Interviewer: The target is a bacterial nucleotidyltransferase domain-containing protein.

Target sequence: MTPQTAIDTAVSQVVASSHPSRIIMFGSRAQGTETADSDLDILVIERHISSKVKEMVRLRQAVGNIGMAVDIMVASEKEVEEWGSLPGTALYWAIREGKVLYEAPH

Starting binder sequence: SEEERIRRMLREARESSVDLERKVEVQMKYFPDDPDVRRLYEAVKAGTIEEGLAYNRAPYIVYKYKRRLREIERERQ

Predicted structure:
Amino acid sequence: MTPQTAIDTAVSQVVASSHPSRIIMFGSRAQGTETADSDLDILVIERHISSKVKEMVRLRQAVGNIGMAVDIMVASEKEVEEWGSLPGTALYWAIREGKVLYEAPH
Amino acid sequence: SEEERIRRMLREARESSVDLERKVEVQMKYFPDDPDVRRLYEAVKAGTIEEGLAYNRAPYIVYKYKRRLREIERERQ
């Protein structure tokens, strides 16, 4: 499985398993500095999240084994508004430097 | 080496991925002198940080060290 095919699979599985408003890739793969061993770092933004831990586990299971390590963050739209401009958070990094892989229709 | 220490921290932190207290313990184990690491560790242990925010600061520390690892690799090229 090529890296791009693996990324596309992860996005498809997340979309099939949730109702994300956005999926953002960040980290080395978004910056073009990745190696073959680099993680896939993705932020999944949803309108509402009842349990962050349960949602992270559920989405990681939904992505499954795609031949690379996957780190999934989840955030609600409210959390993005509250902490998305706060330096020293992964939300700040993901929004500022990430690549949008999926955005839901209006 | 710094490189090996970062790599060990990243592997061990991944193994504890959703357990916030374990994750901050791993980060503290490997980089106790980093102010970001110490502040997060203390706030999580004291229960003075909102959980959602802690789940955003811990991955930032991971990505900071992933960046440092890449700097080390470039310096060796």
């Amino acid at each position: 499985m090529t890296p791009q095919t693996a990324i596309d699979t992860a996005v498809s599985q997340v979309v099939a398993s949730s109702h994300p408003s956005r999926i953002i890739m960040f980290g080395s793969r978004a910056q073009g500095t990745e190696t073959a061993d680099s993680d896939l770092d993705i932020l999944v933004i949803e309108r509402h999240i009842s349990s962050k831990v349960k949602e992270m586990v559920r989405l990681r299971q939904a992505v499954g084994n795609i031949g690379m390590a996957v780190d999934i963050m989840v955030a609600s739209e409210k959390e993005v508004e509250e902490w998305g401009s706060l330096p020293g958070t992964a939300l700040y990094w993901a929004i500022r430097e990430g690549k949008v892989l999926y955005e839901a229709p209006h | 080496s710094e490189e090996e220490r970062i790599r060990r921290m990243l592997r061990e932190a991944r193994e504890s991925s959703v357990d916030l207290e374990r994750k901050v313990e791993v980060q503290m184990k490997y980089f106790p002198d980093d102010p970001d690491v110490r502040r997060l560790y203390e706030a999580v242990k004291a229960g003075t940080i909102e959980e959602g925010l802690a789940y955003n600061r811990a991955p930032y520390i991971v990505y900071k060290y992933k960046r440092r690892l890449r700097e080390i690799e470039r310096e060796r090229q």

Designer: All the structures and effects discussed here come from a structural model, so they are plausible predictions that remain unverified.

Interviewer: Does changing the binder's Tyr63 to Trp leave predicted binding unchanged?

Designer: Yes, essentially unchanged. Tyr63, in the binder's fourth helix, only grazes the target's Phe26, while the larger Trp rests against the target's Trp93. Pairing aromatic rings can be favorable, but it brings no evident benefit here. The starting design remains the baseline.

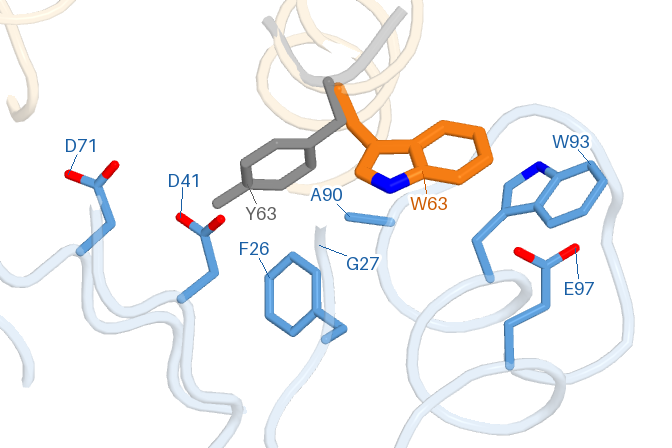
Tyr63 to Trp, with the old side chain in gray, the new one in orange and target residues, including Phe26 and Trp93, in blue. Here and below, any dashes link polar atoms that lie close in one sampled model; the text follows the consensus of the predictions, so the two can differ.

Interviewer: Do Tyr63 to His and Lys66 to Arg together bring stronger binding?

Designer: No, predicted binding weakens, and the model cannot place the binder reliably. In the baseline, Lys66 reaches from the fourth helix to form salt bridges with the target's Asp39, Asp41 and Asp71. Arg keeps the positive charge, but its broad, flat tip may fit that cluster poorly. The smaller ring at position 63 could also be responsible. Neither is kept.

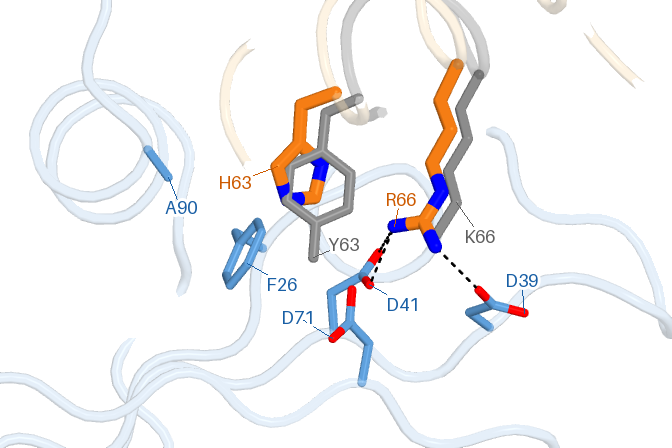
Tyr63 to His and Lys66 to Arg, with the target's Phe26, Asp39, Asp41 and Asp71.

Interviewer: Will Leu53 to Ile with Tyr60 to Phe let the binder engage the target more strongly?

Designer: No, the prediction is far weaker engagement, with no dependable bound arrangement. Both sit in the fourth helix, where Leu53 leans on the target's Trp83 and Tyr60 covers its Gly88, Thr89 and Trp93. Ile branches closer to the backbone than Leu, and Phe lacks the hydroxyl of Tyr. This variant cannot tell us which difference matters, and both are dropped.

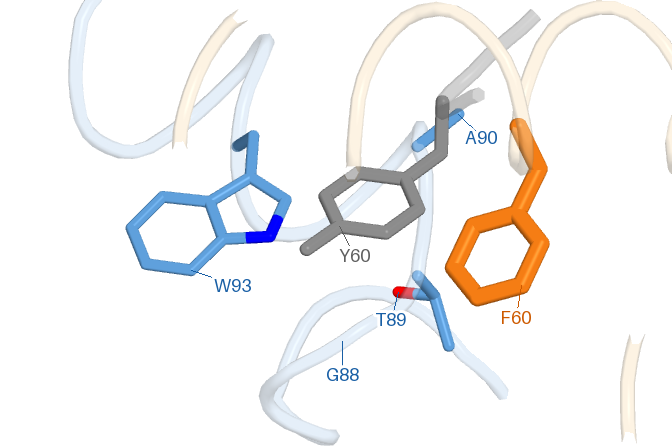
Tyr60 to Phe, with the target's Gly88, Thr89, Ala90 and Trp93.

Interviewer: What happens to affinity when Phe31 to Met is introduced into the binder?

Designer: Predicted affinity rises. Position 31 lies in a loop, and neither residue makes lasting contact with the target, so the interface doesn't explain the gain. The flexible Met might suit the binder's own fold better. This variant becomes the baseline.

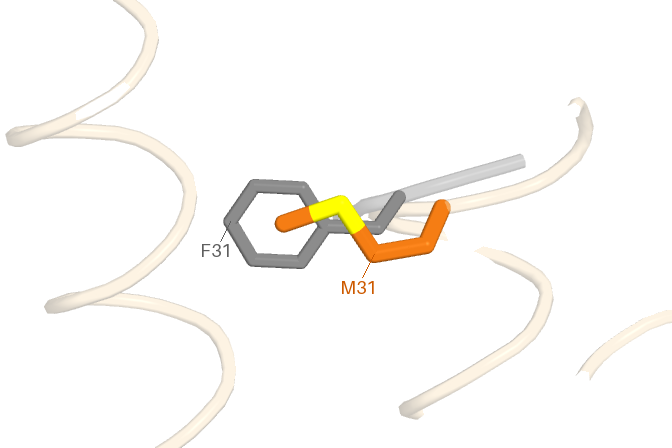
Phe31 to Met, with no target residue near enough to be drawn.

Interviewer: Does Lys23 to Gln leave binding unchanged?

Designer: Yes, it is predicted to stay about the same. This residue, in the binder's second helix, has no persistent contact with the target before or after, so its charge seems to matter little. The baseline keeps Lys23.

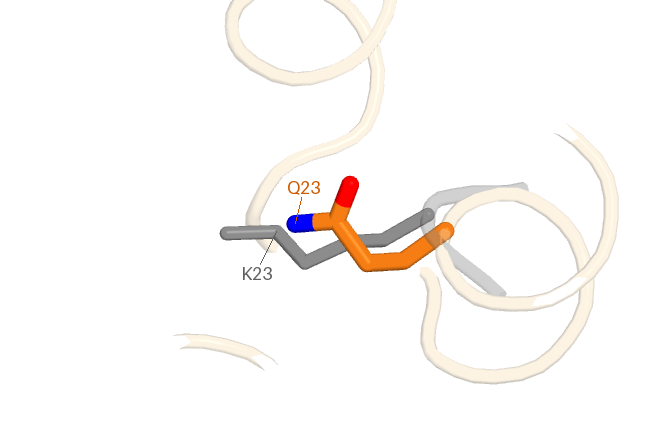
Lys23 to Gln, with no target residue close enough to show.

Interviewer: Do Asn56 to Thr and Lys66 to His give stronger binding than the baseline?

Designer: No, expected binding weakens sharply, and the binder's placement becomes uncertain. Asn56, in the fourth helix, lies against the target's Thr89 and Leu91 and makes a backbone-to-backbone hydrogen bond with its Ala90. The branched Thr might disturb that close approach. His is shorter than Lys and mostly neutral, so it is a poor replacement beside the target's aspartates. Either could do the damage, and neither stays.

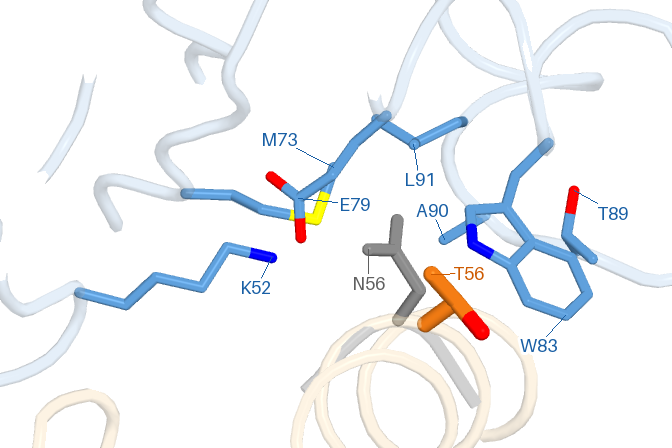
Asn56 to Thr, with target residues including Thr89, Ala90 and Leu91.

Interviewer: Will Tyr60 to Gln make the binder engage more strongly?

Designer: No, much less strongly in the model, which finds no trustworthy way to seat it. The Tyr ring spreads over the target's loop residues Gly88 and Thr89 and the adjoining Ala90 and Trp93. That patch probably needs a broad, flat partner, which the slim, polar Gln cannot provide. Tyr60 stays.

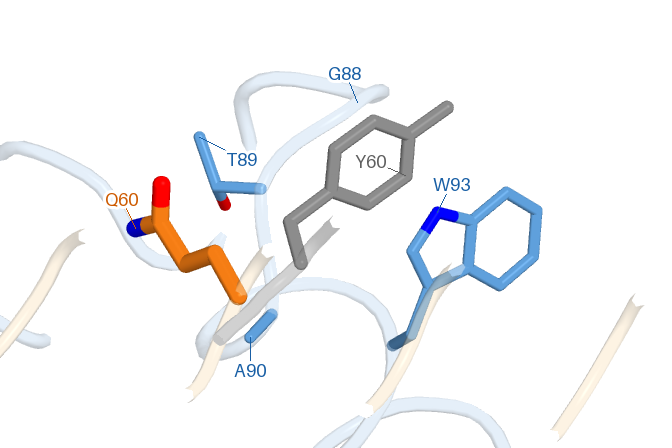
Tyr60 to Gln, with the target's Gly88, Thr89, Ala90 and Trp93.

Interviewer: What happens to affinity with Glu50 to Asp and Asn56 to Phe?

Designer: Computed affinity rises. Phe56 retains the backbone hydrogen bond and the contacts with Thr89 and Leu91, and its ring also reaches the target's Lys52, Met73, Ala75, Glu79 and Trp83. It appears to fill a largely hydrophobic pocket that Asn only borders. In the loop before the fourth helix, the shorter Asp50 still touches Trp83 but no longer sits close to the like charge of the target's Glu82. Either may help, even though the binder's Tyr55 loses touch with the target's Met56. Both enter the baseline.

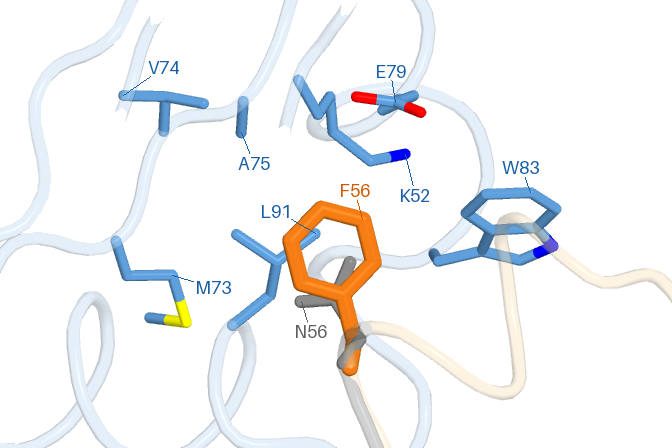
Asn56 to Phe, with target residues including Lys52, Met73, Ala75, Glu79 and Trp83.

Interviewer: Do Val18 to Pro and Pro59 to Tyr leave binding unchanged?

Designer: No, modelled binding goes up. Pro18 keeps the contact that Val made with the target's Val53, and it may stiffen its loop. At position 59, Tyr meets the target's Met73 where Pro met Ala90, and removing a proline may steady the fourth helix. The binder's Tyr55 regains the target's Met56, while Phe56 loses Lys52. The credit can't be divided, and both substitutions carry forward.

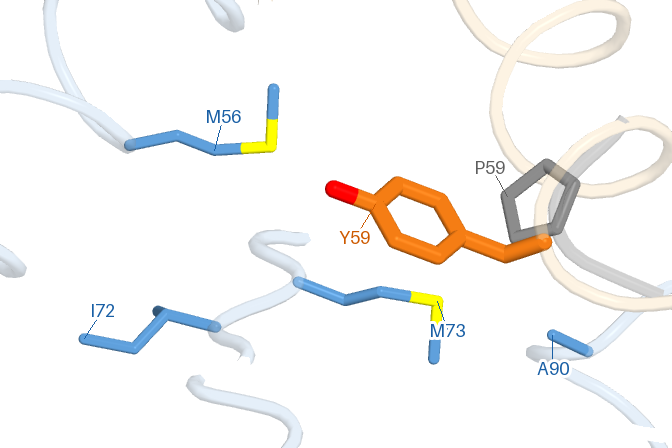
Pro59 to Tyr, with the target's Met56, Ile72, Met73 and Ala90.

Interviewer: Does Tyr60 to Phe on its own bring stronger binding?

Designer: No, predicted binding roughly matches the baseline. Phe still covers the target's Gly88, Thr89 and Trp93, though the Ala90 contact goes and the binder's Arg70 leaves the target's Ser28. The ring evidently matters more than the hydroxyl. That casts suspicion on Leu53 to Ile in the earlier pair, although the baseline has changed since. Tyr60 is retained.

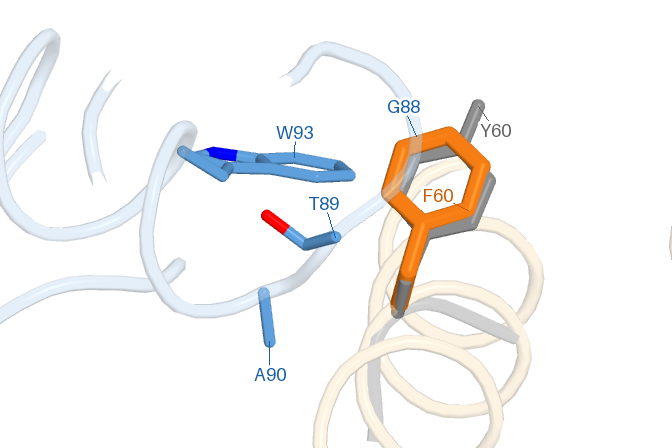
Tyr60 to Phe, beside the target's Gly88, Thr89, Ala90 and Trp93.

Interviewer: Will Phe56 to Lys with Lys66 to Gln let the binder engage more strongly?

Designer: No, far less strongly by prediction, and no reliable complex emerges. One substitution puts a charge in place of the ring nestled among the target's Met73, Trp83 and Leu91. The other removes the charge facing its aspartate cluster. Both look costly, though their effects aren't separated, and the baseline stands.

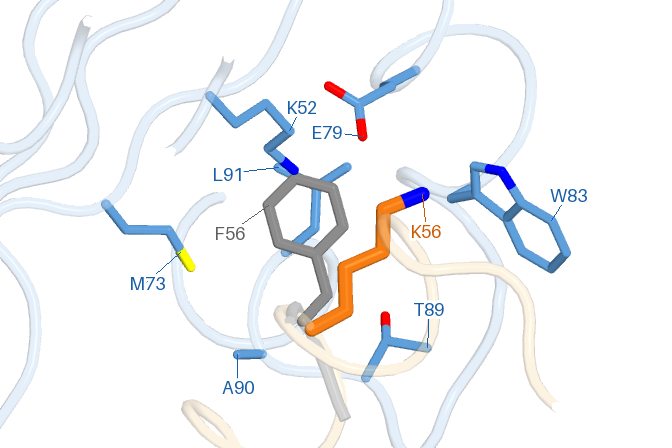
Phe56 to Lys, with target residues including Met73, Trp83 and Leu91.

Interviewer: What happens to affinity with Leu53 to Phe and Arg57 to Val?

Designer: Predicted affinity falls steeply. Arg57, in the fourth helix, hydrogen-bonds to the backbone of the target's Gly88 and rests on Thr89, whereas the short, nonpolar Val only brushes them. Phe53 keeps the target's Trp83 but trades Leu86 for Thr89, and the binder's Asp50 comes away from Trp83. The lost hydrogen bond is a plausible cause, as is the added bulk. Both are discarded.

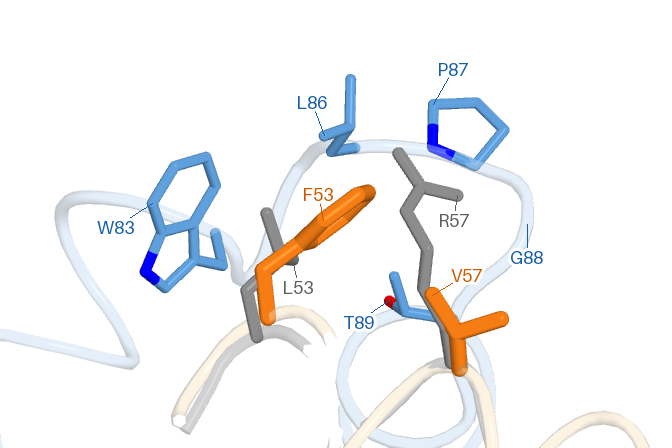
Leu53 to Phe and Arg57 to Val, with the target's Trp83, Leu86, Gly88 and Thr89.

Interviewer: Do Phe56 to His and Tyr59 to Gln leave binding unchanged?

Designer: Yes, about unchanged in the model. His56 keeps a ring in the pocket, giving up the target's Ala75 but hydrogen-bonding to its Lys52 and Glu79, which may compensate. Gln59 touches the target's Met73 as Tyr does, while the binder's Arg57 slips off Thr89. With no net gain, neither is adopted.

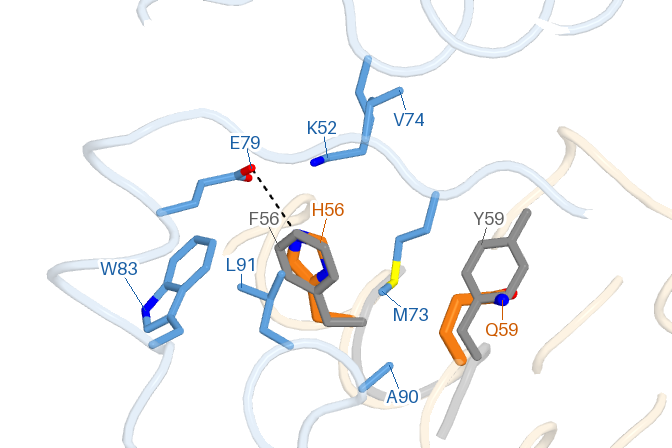
Phe56 to His and Tyr59 to Gln, with target residues including Lys52, Met73 and Glu79.

Interviewer: Do Pro18 to Ala and Phe56 to Asn produce stronger binding?

Designer: No, computed binding weakens greatly. Asn56 keeps the backbone link to the target's Ala90 and adds a hydrogen bond to the Leu91 backbone, but abandons Met73, Ala75, Glu79 and Trp83. Ala18 hardly reaches the target's Val53, and the binder's Tyr55 loses the target's Met56. Emptying the pocket probably hurts, though Ala18 may share the blame. The baseline is kept.

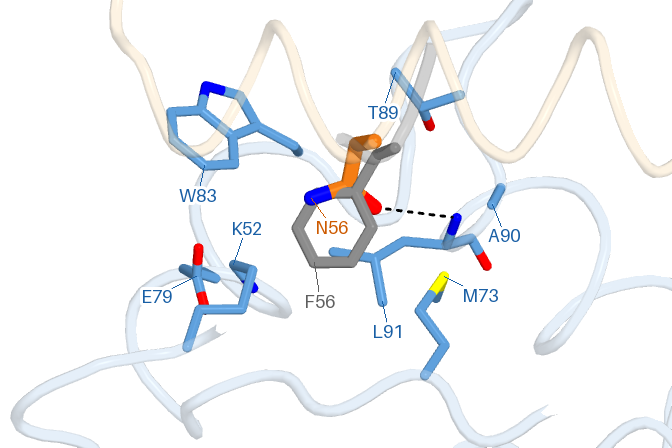
Phe56 to Asn, with target residues including Met73, Glu79, Trp83 and Leu91.

Interviewer: Will Tyr59 to Glu let the binder engage more strongly?

Designer: Yes, more strongly, according to the prediction. Glu lies against the target's Met73 just as Tyr does, with no new salt bridge, so the contacts don't account for it. Glu is comfortable in helices, which might contribute. An aromatic ring seems unnecessary here, and Glu59 joins the baseline.

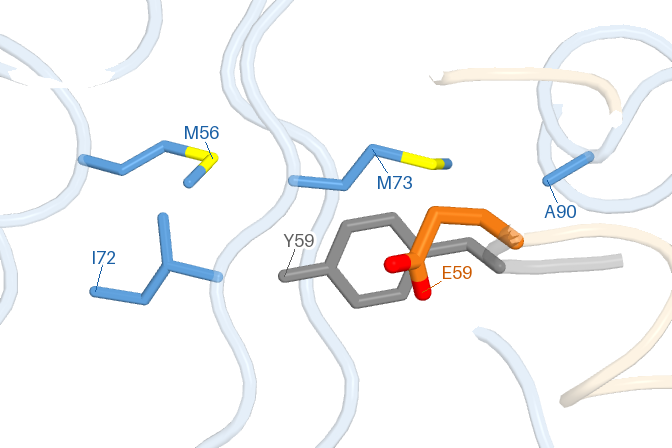
Tyr59 to Glu, with the target's Met56, Ile72, Met73 and Ala90.

Interviewer: What happens to affinity when Phe56 to His is introduced alone?

Designer: Expected affinity holds steady. His loses the target's Met73 and Glu79, but stays against Ala75, Trp83, Thr89 and Leu91 and hydrogen-bonds to Lys52. A smaller ring can apparently serve when it finds a polar partner. The baseline keeps Phe56.

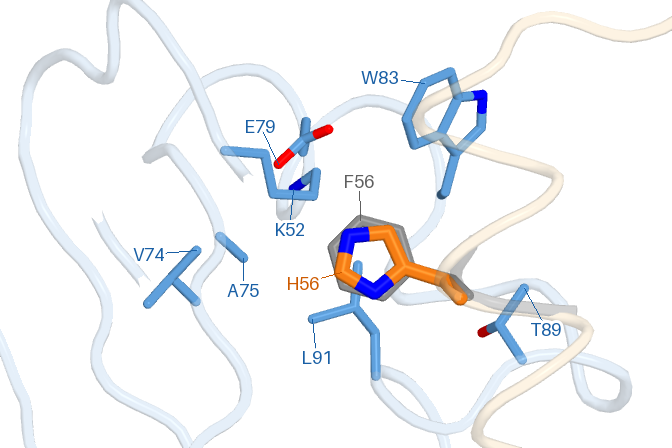
Phe56 to His, with target residues including Lys52, Ala75, Trp83 and Leu91.

Interviewer: Do Tyr55 to Glu and Phe56 to Ala leave binding unchanged?

Designer: No, predicted binding goes down a long way. Tyr55, in the fourth helix, lies across the target's Lys52, Met56 and Met73, and Glu exchanges that for a salt bridge with Lys52. Ala56 keeps only Thr89, Leu91 and the Ala90 backbone bond. Elsewhere, the binder's Tyr63 gains the target's Gly27 and Arg70 loses Ser28. The salt bridge seemingly cannot repay the loss of the neighboring rings, so neither substitution is kept.

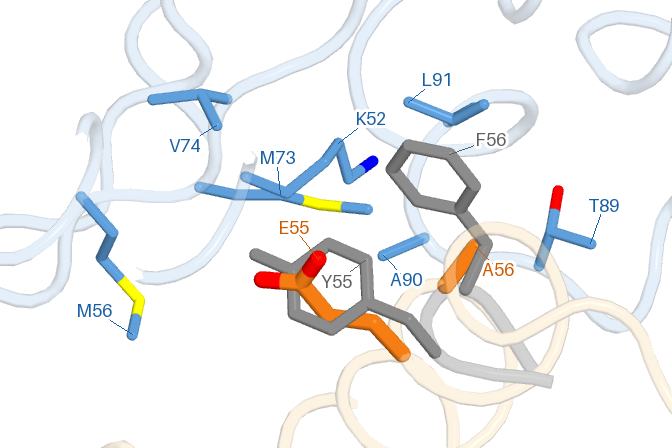
Phe56 to Ala and Tyr55 to Glu, with target residues including Lys52, Met56, Met73 and Leu91.

Interviewer: Do Leu53 to Arg and Phe56 to Tyr bring stronger binding?

Designer: No, modelled binding is much weaker. Tyr56 keeps most of the pocket and adds hydrogen bonds to the target's Glu79 and Val74 backbone, but Arg53 scarcely touches Trp83. The binder's Asp50 also loses Trp83 and its Tyr55 loses Met56, while Pro18 picks up the target's Val57. Uncovering Trp83 may be the problem, or the hydroxyl may crowd the pocket. Both are left out.

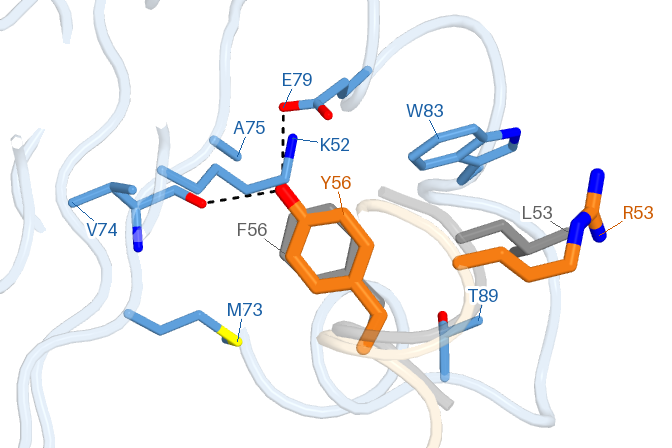
Phe56 to Tyr and Leu53 to Arg, with target residues including Val74, Glu79 and Trp83.

Interviewer: Which design comes out best overall?

Designer: The one carrying Val18 to Pro, Phe31 to Met, Glu50 to Asp, Asn56 to Phe and Pro59 to Glu. It is predicted to bind far better than the start, and the model is confident in its interface.

Final sequence: SEEERIRRMLREARESSPDLERKVEVQMKYMPDDPDVRRLYEAVKAGTIDEGLAYFRAEYIVYKYKRRLREIERERQ

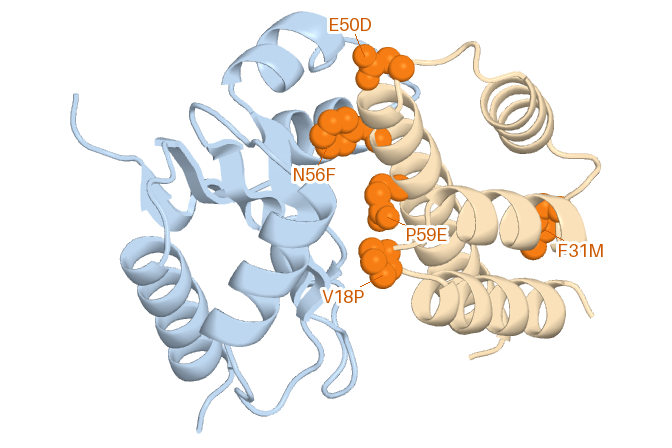
The final complex, with the target in pale blue, the binder in pale orange and side chains that differ from the start as orange spheres.

Interviewer: What does this target want from a binder?

Designer: The predictions favor a helix that lays rings on the target's nonpolar patches. Binder position 56 suits Phe or His, filling the pocket by the target's Trp83 and Leu91 while its backbone bonds to Ala90. Position 60 needs a ring, Tyr or Phe, over Gly88, Thr89 and Trp93. Binder Leu53 against Trp83, Tyr55 against the target's methionines and Arg57 at the Gly88 backbone look worth keeping, although none is changed alone.

The acidic patches call for positive partners: binder Lys66 at Asp39, Asp41 and Asp71, Arg14 at Asp39 and Asp71, and Arg67 at Glu97. Every variant replacing Lys66 fares worse, even with Arg, though always alongside another substitution. The predictions also favor Glu59 and Met31, for reasons the contacts don't reveal, and the design carries Pro18 and Asp50 from successful pairs. They argue against giving up the ring at 56 or 60, and against expecting an extra hydrogen bond or salt bridge to make up for lost nonpolar contact.